Engineer: The target is an acyl carrier protein from Bacteroidota, a small protein that holds growing fatty acid chains. Its sequence is: MEKQELIAKINEVLAEEFEVEIEDITPEANIKSTLMLDSLSLVDMVALIESEFGVKIKGTEVSSILTFEALYDFIYERLA

The binder is an antibody Fv, starting as: VH: QVQLVQSGAEVKKPGASVKVSCKASGYTFTDNYFHWVRQAPGQGLEYMGWIELSDGDTNYAQKFQGRVTMTRDTSISTVYMEVRRLRSDDTAVYYCATVVELELVWGQGTLVTVSS VL: DIVMTQSPSSLSASVGDRVTITCRASQNVRHSLHWYQHEPGKAPKLLIYAASNLAGGVTSRFSGSGSGTDFTLTISTLQPEDFATYYCLQVSVGSRTFGGGTKVDIK

Modelled complex:
Amino acid sequence: MEKQELIAKINEVLAEEFEVEIEDITPEANIKSTLMLDSLSLVDMVALIESEFGVKIKGTEVSSILTFEALYDFIYERLA
Amino acid sequence: QVQLVQSGAEVKKPGASVKVSCKASGYTFTDNYFHWVRQAPGQGLEYMGWIELSDGDTNYAQKFQGRVTMTRDTSISTVYMEVRRLRSDDTAVYYCATVVELELVWGQGTLVTVSS
Amino acid sequence: DIVMTQSPSSLSASVGDRVTITCRASQNVRHSLHWYQHEPGKAPKLLIYAASNLAGGVTSRFSGSGSGTDFTLTISTLQPEDFATYYCLQVSVGSRTFGGGTKVDIK
């Protein structure tokens, strides 16, 4: 799957689940503030990524995934 | 190995205020959310709100708007929850909680008793 | 705030029974629904997150299902340690609300 196609799919899934405008999901944007996540809802985003893409994000890894670009890279590297 | 230790039990009269502390250890006290939940005797769990450590931003459940203030002191790794204008139905065990590395951690609870 | 209606408020069951508990949200919360177990004298314990995901260390006798407004917690074969009160918590955008709880008592 091409990276741009993956990115489009990730954004569509996140926008629907977290009720945000897809236009607000940009590579440099902060995930928590954009999706309005607190620590309880962060676990739900991790579950959604695993469910939709088969990529598990470990607790030790989640702190380094701050922007959507980092999330895209994380997922792409584990699908490629 | 993250631990949340809350301040001790308190007895208050109606109309007073109470401030409960929640001190974190075994954790870098920076970029996280701390949640507050209470349970009155014989009642269910009730979500009160959260505070974000990085900037002190808060979000309060509608029932508690105007009566609850949450603050933090990052220099001593502590968050605070204050309830003002206490009523007898504010008698409850108050819990702080946070999520670290996708694992939920709770404080031991603080009993606040409001009696005339 | 989103209202969570949990049912039943209490039930009596025997060891070995299959138990189901439901929560209904007043509006669509997608999959943003947790289930907690609460024993007197202890802190609440997370069982299920994102409607259907089993939390670490939780026995597979627990399962969650549903999305949108209707959610179910199932205990496939009730054990003595499962007699507790169970709560749903919605964690959708902008709010957090517990259901009223379901007390599961021994028959």
């Amino acid at each position: 799957m091409e990276k741009q196609e993956l990115i489009a799919k990730i954004n569509e899934v996140l926008a629907e689940e977290f009720e945000v405008e897809i236009e607000d999901i940009t590579p440099e944007a902060n995930i928590k503030s954009t999706l309005m996540l607190d620590s309880l809802s962060l676990v739900d985003m991790v579950a959604l990524i695993e469910s939709e893409f088969g990529v598990k994000i470990k607790g030790t890894e989640v702190s380094s995934i701050l922007t959507f670009e980092a999330l895209y890279d994380f997922i792409y590297e584990r699908l490629a | 190995q993250v631990q949340l230790v809350q301040s001790g039990a308190e007895v208050k009269k109606p109309g007073a205020s109470v401030k409960v502390s929640c001190k974190a250890s075994g954790y870098t006290f920076t970029d996280n959310y701390f949640h507050w939940v209470r349970q009155a005797p014989g009642q269910g769990l009730e979500y009160m709100g959260w505070i974000e450590l990085s900037d002190g931003d808060t979000n309060y459940a509608q029932k508690f708007q105007g009566r609850v203030t949450m603050t933090r002191d990052t220099s001593i790794s502590t968050v605070y929850m204050e309830v003002r204008r206490l009523r007898s139905d504010d008698t409850a065990v108050y819990y702080c909680a946070t999520v670290v590395e996708l694992e939920l951690v709770w404080g031991q609870g603080t009993l606040v008793t409001v009696s005339s | 705030d989103i209202v969570m209606t949990q049912s039943p408020s209490s039930l009596s069951a025997s060891v070995g029974d299959r138990v189901t508990i439901t929560c209904r949200a007043s509006q669509n919360v997608r999959h943003s629904l947790h289930w907690y177990q609460h024993e007197p004298g202890k802190a609440p314990k997370l069982l299920i997150y994102a409607a259907s995901n089993l939390a670490g260390g939780v026995t597979s006798r627990f399962s969650g299902s549903g999305s949108g407004t209707d959610f179910t917690l199932t205990i496939s074969t009730l054990q003595p340690e499962d007699f507790a009160t169970y709560y749903c918590l919605q964690v959708s955008v902008g709010s957090r609300t517990f259901g009223g709880g379901t007390k599961v008592d021994i028959k």

Where does it sit?

Analyst: Mainly along the target helix carrying Ser39, Leu40, Val43 and Asp44, with Asp38 just before it. Glu17 to Glu19 lie on one flank, Gly59 to Val62 on the other. H: and L: mark the binder's heavy and light chains, unprefixed residues are the target's, and numbering is sequential along each chain. Every structure and binding verdict here comes from computation, not experiment.

Engineer: In CDR-L1, L:Arg30 forms a salt bridge with Glu19, lies against Glu17 and hydrogen-bonds to the Glu16 backbone. I'm curious whether L:R30K leaves the target more firmly bound in the prediction.

Analyst: No, less firmly. Lysine pairs with Glu16 but gives up the Glu19 bridge and the backbone bond. Arginine's broader charged tip probably spans this acidic patch better. The start remains the working design.

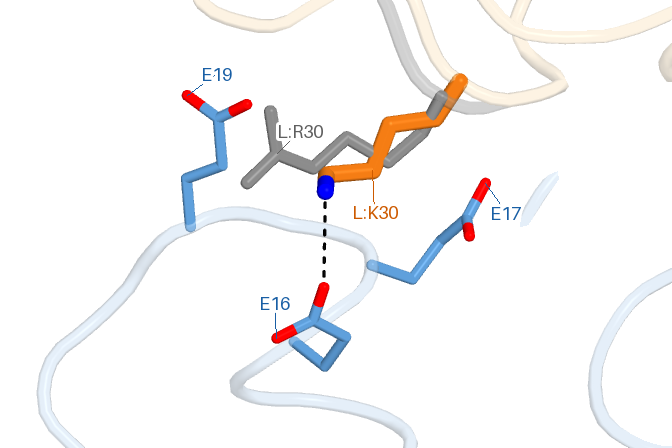
L:R30K near Glu16, Glu17 and Glu19, with the old side chain gray, the new one orange and target residues blue. The close-ups each come from a single predicted structure, whose polar contacts are dashed; the text follows the consensus of the predictions, so the two can differ.

Engineer: H:His35 hydrogen-bonds to Ser39 between Asp38 and Leu40, and framework residue L:Tyr49 rests on Val43 and Ala47. With H:H35D and L:Y49R added to L:R30K, would the modelled hold be firmer?

Analyst: No, far weaker, with no reliable pose. Aspartate beside Asp38 and arginine against a nonpolar surface both look unfavorable, but their effects can't be separated.

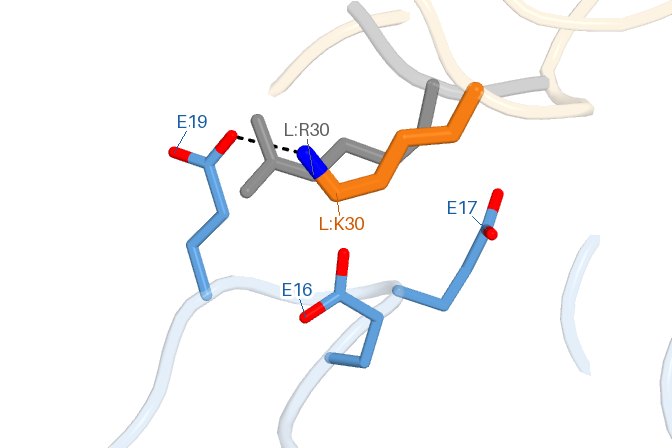
L:R30K in this combination, with Glu16, Glu17 and Glu19.

Engineer: L:Ser32 grazes Glu17 and Asp44, and L:Leu33 grazes Asp44. Does predicted binding survive L:S32Y with L:L33D?

Analyst: No, it weakens greatly, and the complex can't be placed with confidence. Tyrosine may crowd the interface, or aspartate may disrupt a position that usually anchors the loop in the antibody's core.

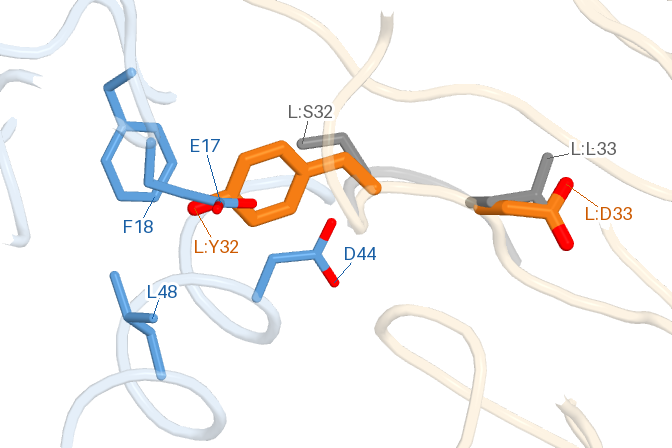
L:S32Y and L:L33D laid onto the earlier design's pose, near Glu17, Phe18 and Asp44.

Engineer: In CDR-H3, H:Val99 sits against Ser39 and Leu40, while H:Leu104 just reaches Leu40. Do H:V99A and H:L104G tighten the predicted grip?

Analyst: No, it is far looser, and no dependable pose emerges. Both edits remove nonpolar bulk around Leu40, and glycine may also slacken the loop.

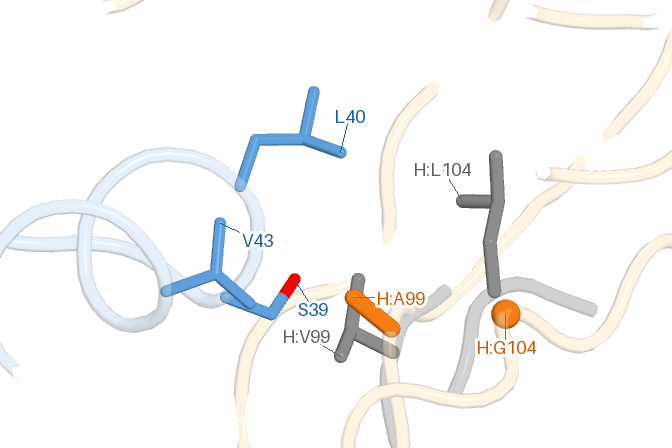
H:V99A and H:L104G near Ser39, Leu40 and Val43.

Engineer: H:Asn32 brushes Ser39, H:His35 bonds to it, and L:His34 touches Leu40 and hydrogen-bonds to Asp44. With H:N32Q, H:H35Y and L:H34I, would the binder be expected to hold more firmly?

Analyst: No, far less firmly. Tyrosine makes new hydrogen bonds along Asp38 to Leu40, but glutamine finds no lasting partner, isoleucine cannot bond to Asp44, and L:His31 loses its bonds to Glu17. The light chain's losses may outweigh the local gain.

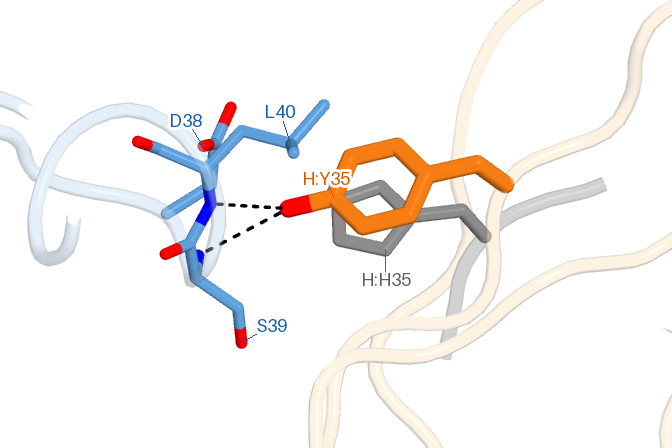
H:H35Y with Asp38, Ser39 and Leu40.

Engineer: H:Tyr33 covers Asp38 and hydrogen-bonds to the Leu37 backbone. Does modelled binding survive H:Y33S?

Analyst: Yes, about intact. Serine bonds to Ser39 instead, while L:His34 and L:Val91 slip off Leu40. The gains and losses seem to cancel, so the working design keeps tyrosine.

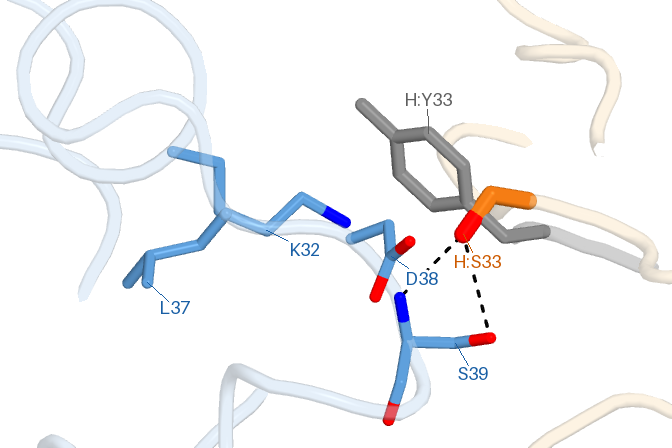
H:Y33S near Lys32, Leu37, Asp38 and Ser39.

Engineer: In CDR-L3, L:Arg96 makes a salt bridge with Asp38 and a hydrogen bond to Ser41. What is your reading of L:R96H: is the target predicted to be bound more firmly?

Analyst: Yes, more firmly. Histidine lies against Asp38 and hydrogen-bonds to it. A compact ring may fit this enclosed spot well enough to outweigh the lost salt bridge. L:R96H enters the working design.

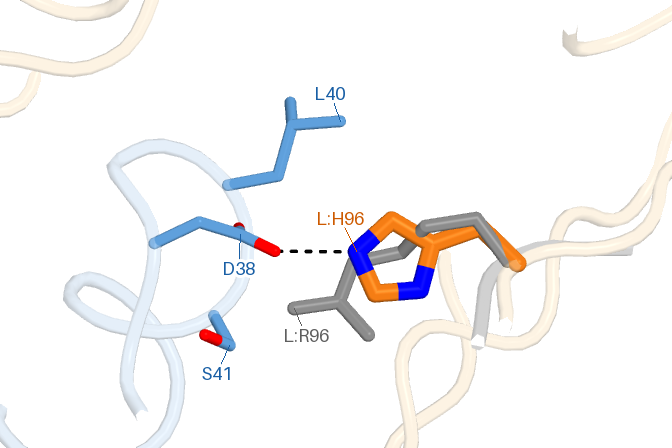
L:R96H with Asp38, Leu40 and Ser41.

Engineer: L:His31 bonds to Glu17 through both backbone and side chain, and L:Val91 touches Leu40. Would L:H31G with L:V91A give a firmer computed hold?

Analyst: No, a far weaker one. Glycine lets go of Glu17, alanine meets Ser41 instead, and H:Leu102 shifts off Val43 and Val46. Trimming these side chains appears to unseat the wider interface.

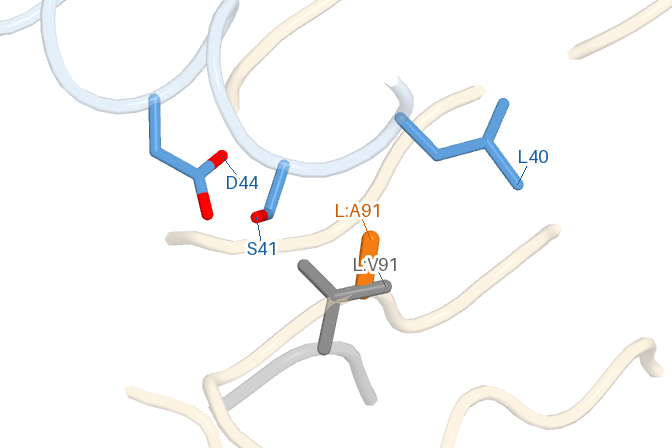
L:V91A with Leu40, Ser41 and Asp44.

Engineer: L:Ser32 only skims Glu17 and Asp44, as L:Leu89 does Leu40. Does predicted binding survive L:S32T with L:L89N?

Analyst: Yes, and it improves. Threonine settles against Asp44, while asparagine has no lasting target contact. L:His34 also closes on Asp44, L:His96 reaches Leu40, and L:Arg30 adds a salt bridge to Glu16. The light chain seems to seat more snugly, though either edit could be responsible. Both are carried forward.

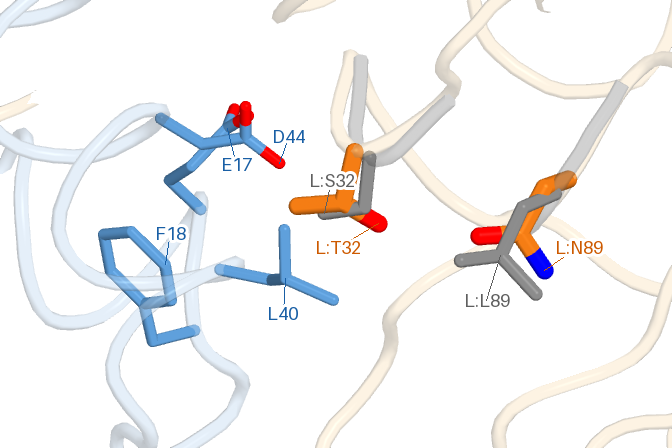
L:S32T and L:L89N near Glu17, Phe18, Leu40 and Asp44.

Engineer: L:His96 now bonds to Asp38 and touches Leu40. I wonder whether the reversal, L:H96R, leaves the target more firmly bound in the model.

Analyst: No, far less firmly, without a trustworthy pose. Arginine was accommodated at the start, so the edits at L:32 and L:89 may have left surroundings that suit it less.

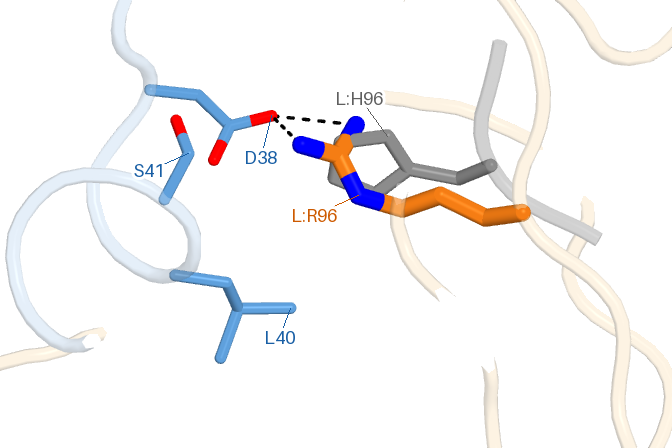
L:H96R near Asp38, Leu40 and Ser41.

Engineer: L:Thr32 rests against Asp44. With L:T32I, would the binder be expected to hold on more firmly?

Analyst: No, far less firmly, even though isoleucine touches Glu17 and Phe18 as well as Asp44. The contacts alone don't explain that. Possibly a stiff, wholly nonpolar branch sits badly between those acidic side chains.

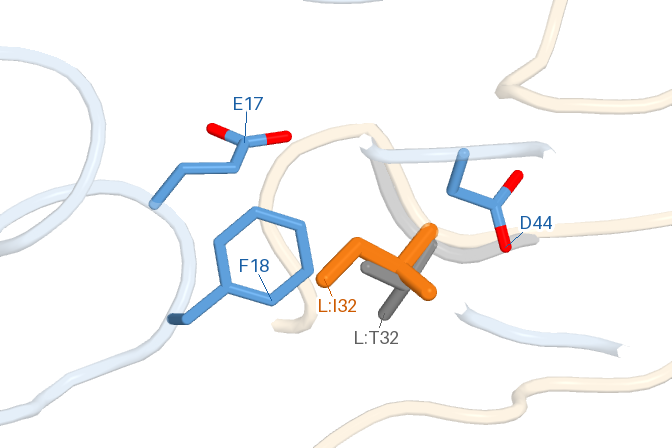
L:T32I with Glu17, Phe18 and Asp44.

Engineer: L:Val93 leans on Met36. Does computed binding survive L:V93T?

Analyst: Yes, essentially unchanged. Threonine, similar in shape, leaves Met36 and only brushes Phe18 and Glu19, suggesting that the Met36 contact contributes little. Valine stays.

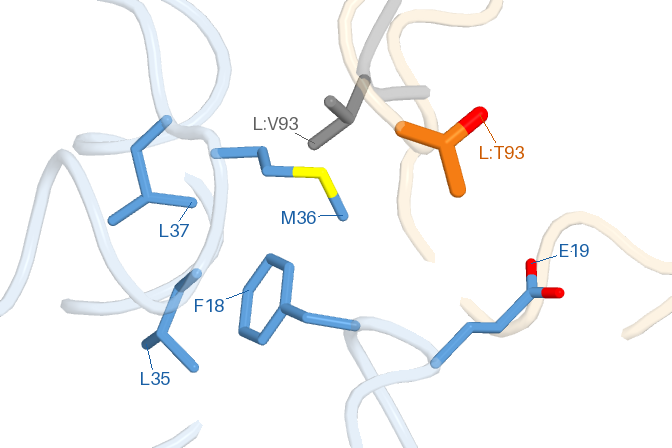
L:V93T near Phe18, Glu19 and Met36.

Engineer: H:Val99 lies against Ser39 and Leu40, and H:Glu101 against Gly59 and Thr60. Do H:V99T and H:E101T leave the target more firmly bound in the prediction?

Analyst: No, far less firmly. H:Thr99 gains a bond to the Ser39 backbone but loses Leu40, and H:Thr101 keeps Gly59 but loses Thr60. The new hydrogen bond apparently can't repay the lost packing.

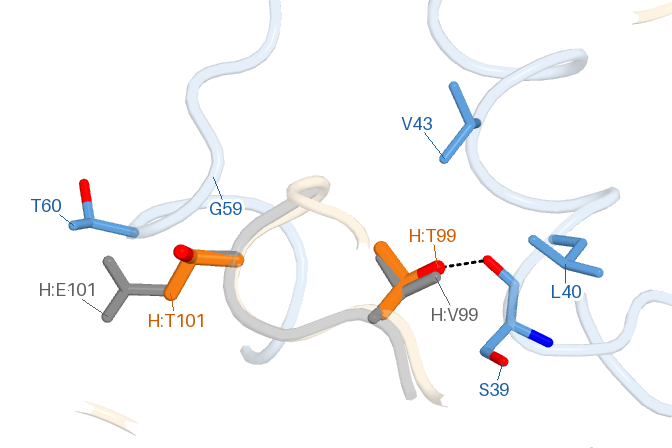
H:V99T and H:E101T near Ser39, Leu40, Gly59 and Thr60.

Engineer: H:Leu102 nestles among Val43, Val46, Gly59 and Val62. Would L-to-T substitution there, H:L102T, make the modelled hold firmer?

Analyst: No, weaker. Threonine reaches only Val43. This single edit suggests that the hydrophobic hollow needs leucine's length and nonpolar surface.

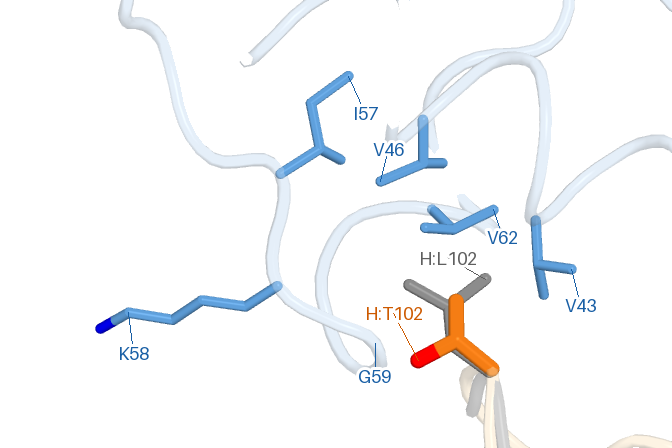
H:L102T near Val43, Val46, Gly59 and Val62.

Engineer: With H:Leu102 in that hollow and H:Glu101 along Gly59 and Thr60, does predicted binding survive H:E101F plus H:L102Y?

Analyst: No, it falls sharply, and the pose becomes uncertain. The aromatic rings may be too bulky for this surface, though neither is tried alone.

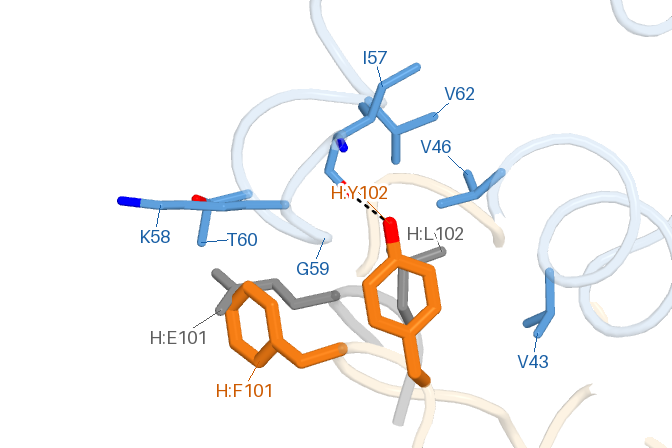
H:E101F and H:L102Y near Val43, Val46, Gly59, Thr60 and Val62.

Engineer: H:Val99 covers Ser39 and Leu40, L:Arg30 bridges Glu16 and Glu19, and L:Thr32 meets Asp44. Is the target expected to be held more firmly with H:V99S, L:R30D and L:T32I?

Analyst: No, far less firmly, with no settled pose. L:T32I is already costly alone. Aspartate probably adds repulsion from the glutamates, and serine offers Leu40 little cover.

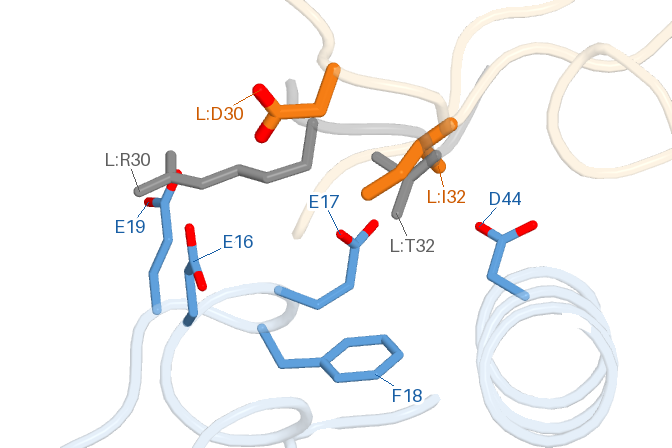
L:R30D and L:T32I near Glu16, Glu17, Glu19 and Asp44.

Engineer: L:Thr32 meets Asp44, L:Leu33 grazes it, and L:Gly94 has no stable target contact. Would L:T32M, L:L33F and L:G94S together give a firmer predicted hold?

Analyst: Yes, firmer. Methionine reaches Phe18 and Ser41, while phenylalanine still only grazes Asp44 and serine stays clear. H:Leu104 closes on Leu40, and L:Arg30 trades its Glu16 bonds for the Glu17 backbone. Flexible methionine may fit where isoleucine cannot, but the credit belongs to the set, which joins the working design.

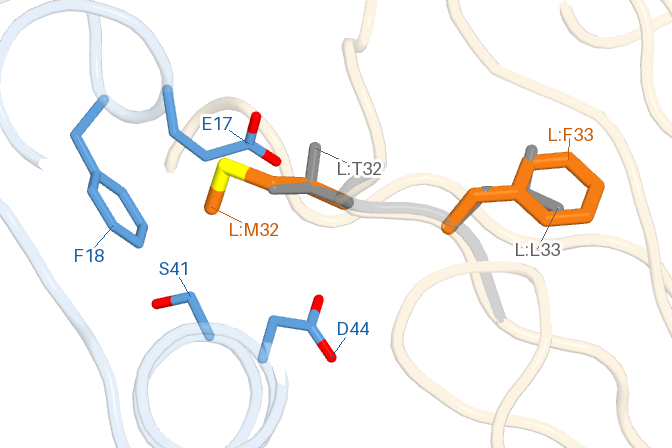
L:T32M and L:L33F near Glu17, Phe18, Ser41 and Asp44.

Engineer: H:Asn32 brushes Ser39, and H:Leu104 now presses on Leu40. Does modelled binding survive H:N32S with H:L104I?

Analyst: Yes, at about the same level. Serine has no persistent contact and isoleucine only skims Leu40, so these modest changes seem to be tolerated. Neither is kept.

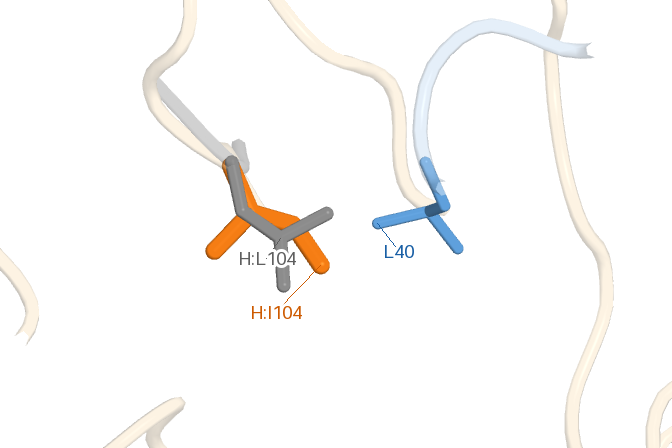
H:L104I beside Leu40.

Engineer: Which design comes out best overall?

Analyst: The one carrying L:S32M, L:L33F, L:L89N, L:G94S and L:R96H, with the heavy chain unchanged. It is predicted to bind far better than the start, with a confident interface. Its sequence is: VH: QVQLVQSGAEVKKPGASVKVSCKASGYTFTDNYFHWVRQAPGQGLEYMGWIELSDGDTNYAQKFQGRVTMTRDTSISTVYMEVRRLRSDDTAVYYCATVVELELVWGQGTLVTVSS VL: DIVMTQSPSSLSASVGDRVTITCRASQNVRHMFHWYQHEPGKAPKLLIYAASNLAGGVTSRFSGSGSGTDFTLTISTLQPEDFATYYCNQVSVSSHTFGGGTKVDIK

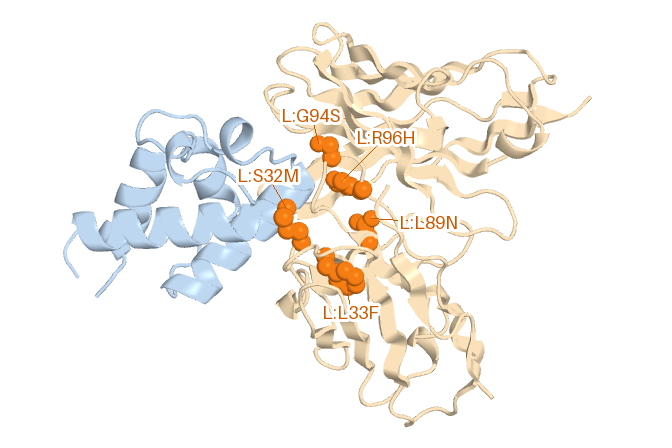
The final complex, with the target pale blue, the binder pale orange and side chains that differ from the start as orange spheres.

Engineer: So what does this target want from a binder?

Analyst: The predictions favor nonpolar side chains of the right size along the central helix: valine at H:99 over Leu40, leucine or isoleucine at H:104, and leucine at H:102 in the hollow by Val43, Val46 and Val62. Around that, they favor partners for the acidic residues: arginine at L:30 for Glu19 and histidine at L:96 for Asp38. The best design also retains the hydrogen bonds of L:His31 to Glu17, L:His34 to Asp44 and H:His35 to Ser39, though these are only tested in combinations. Threonine or methionine at L:32 features in improved designs, while H:33 and L:93 tolerate the small polar replacements tried.

They argue against isoleucine at L:32, a return to arginine at L:96 and threonine at H:102. Less certainly, since the edits come in groups, they disfavor new negative charges beside the target's acids, aromatic bulk at the tip of CDR-H3, and stripping away the cover over Leu40.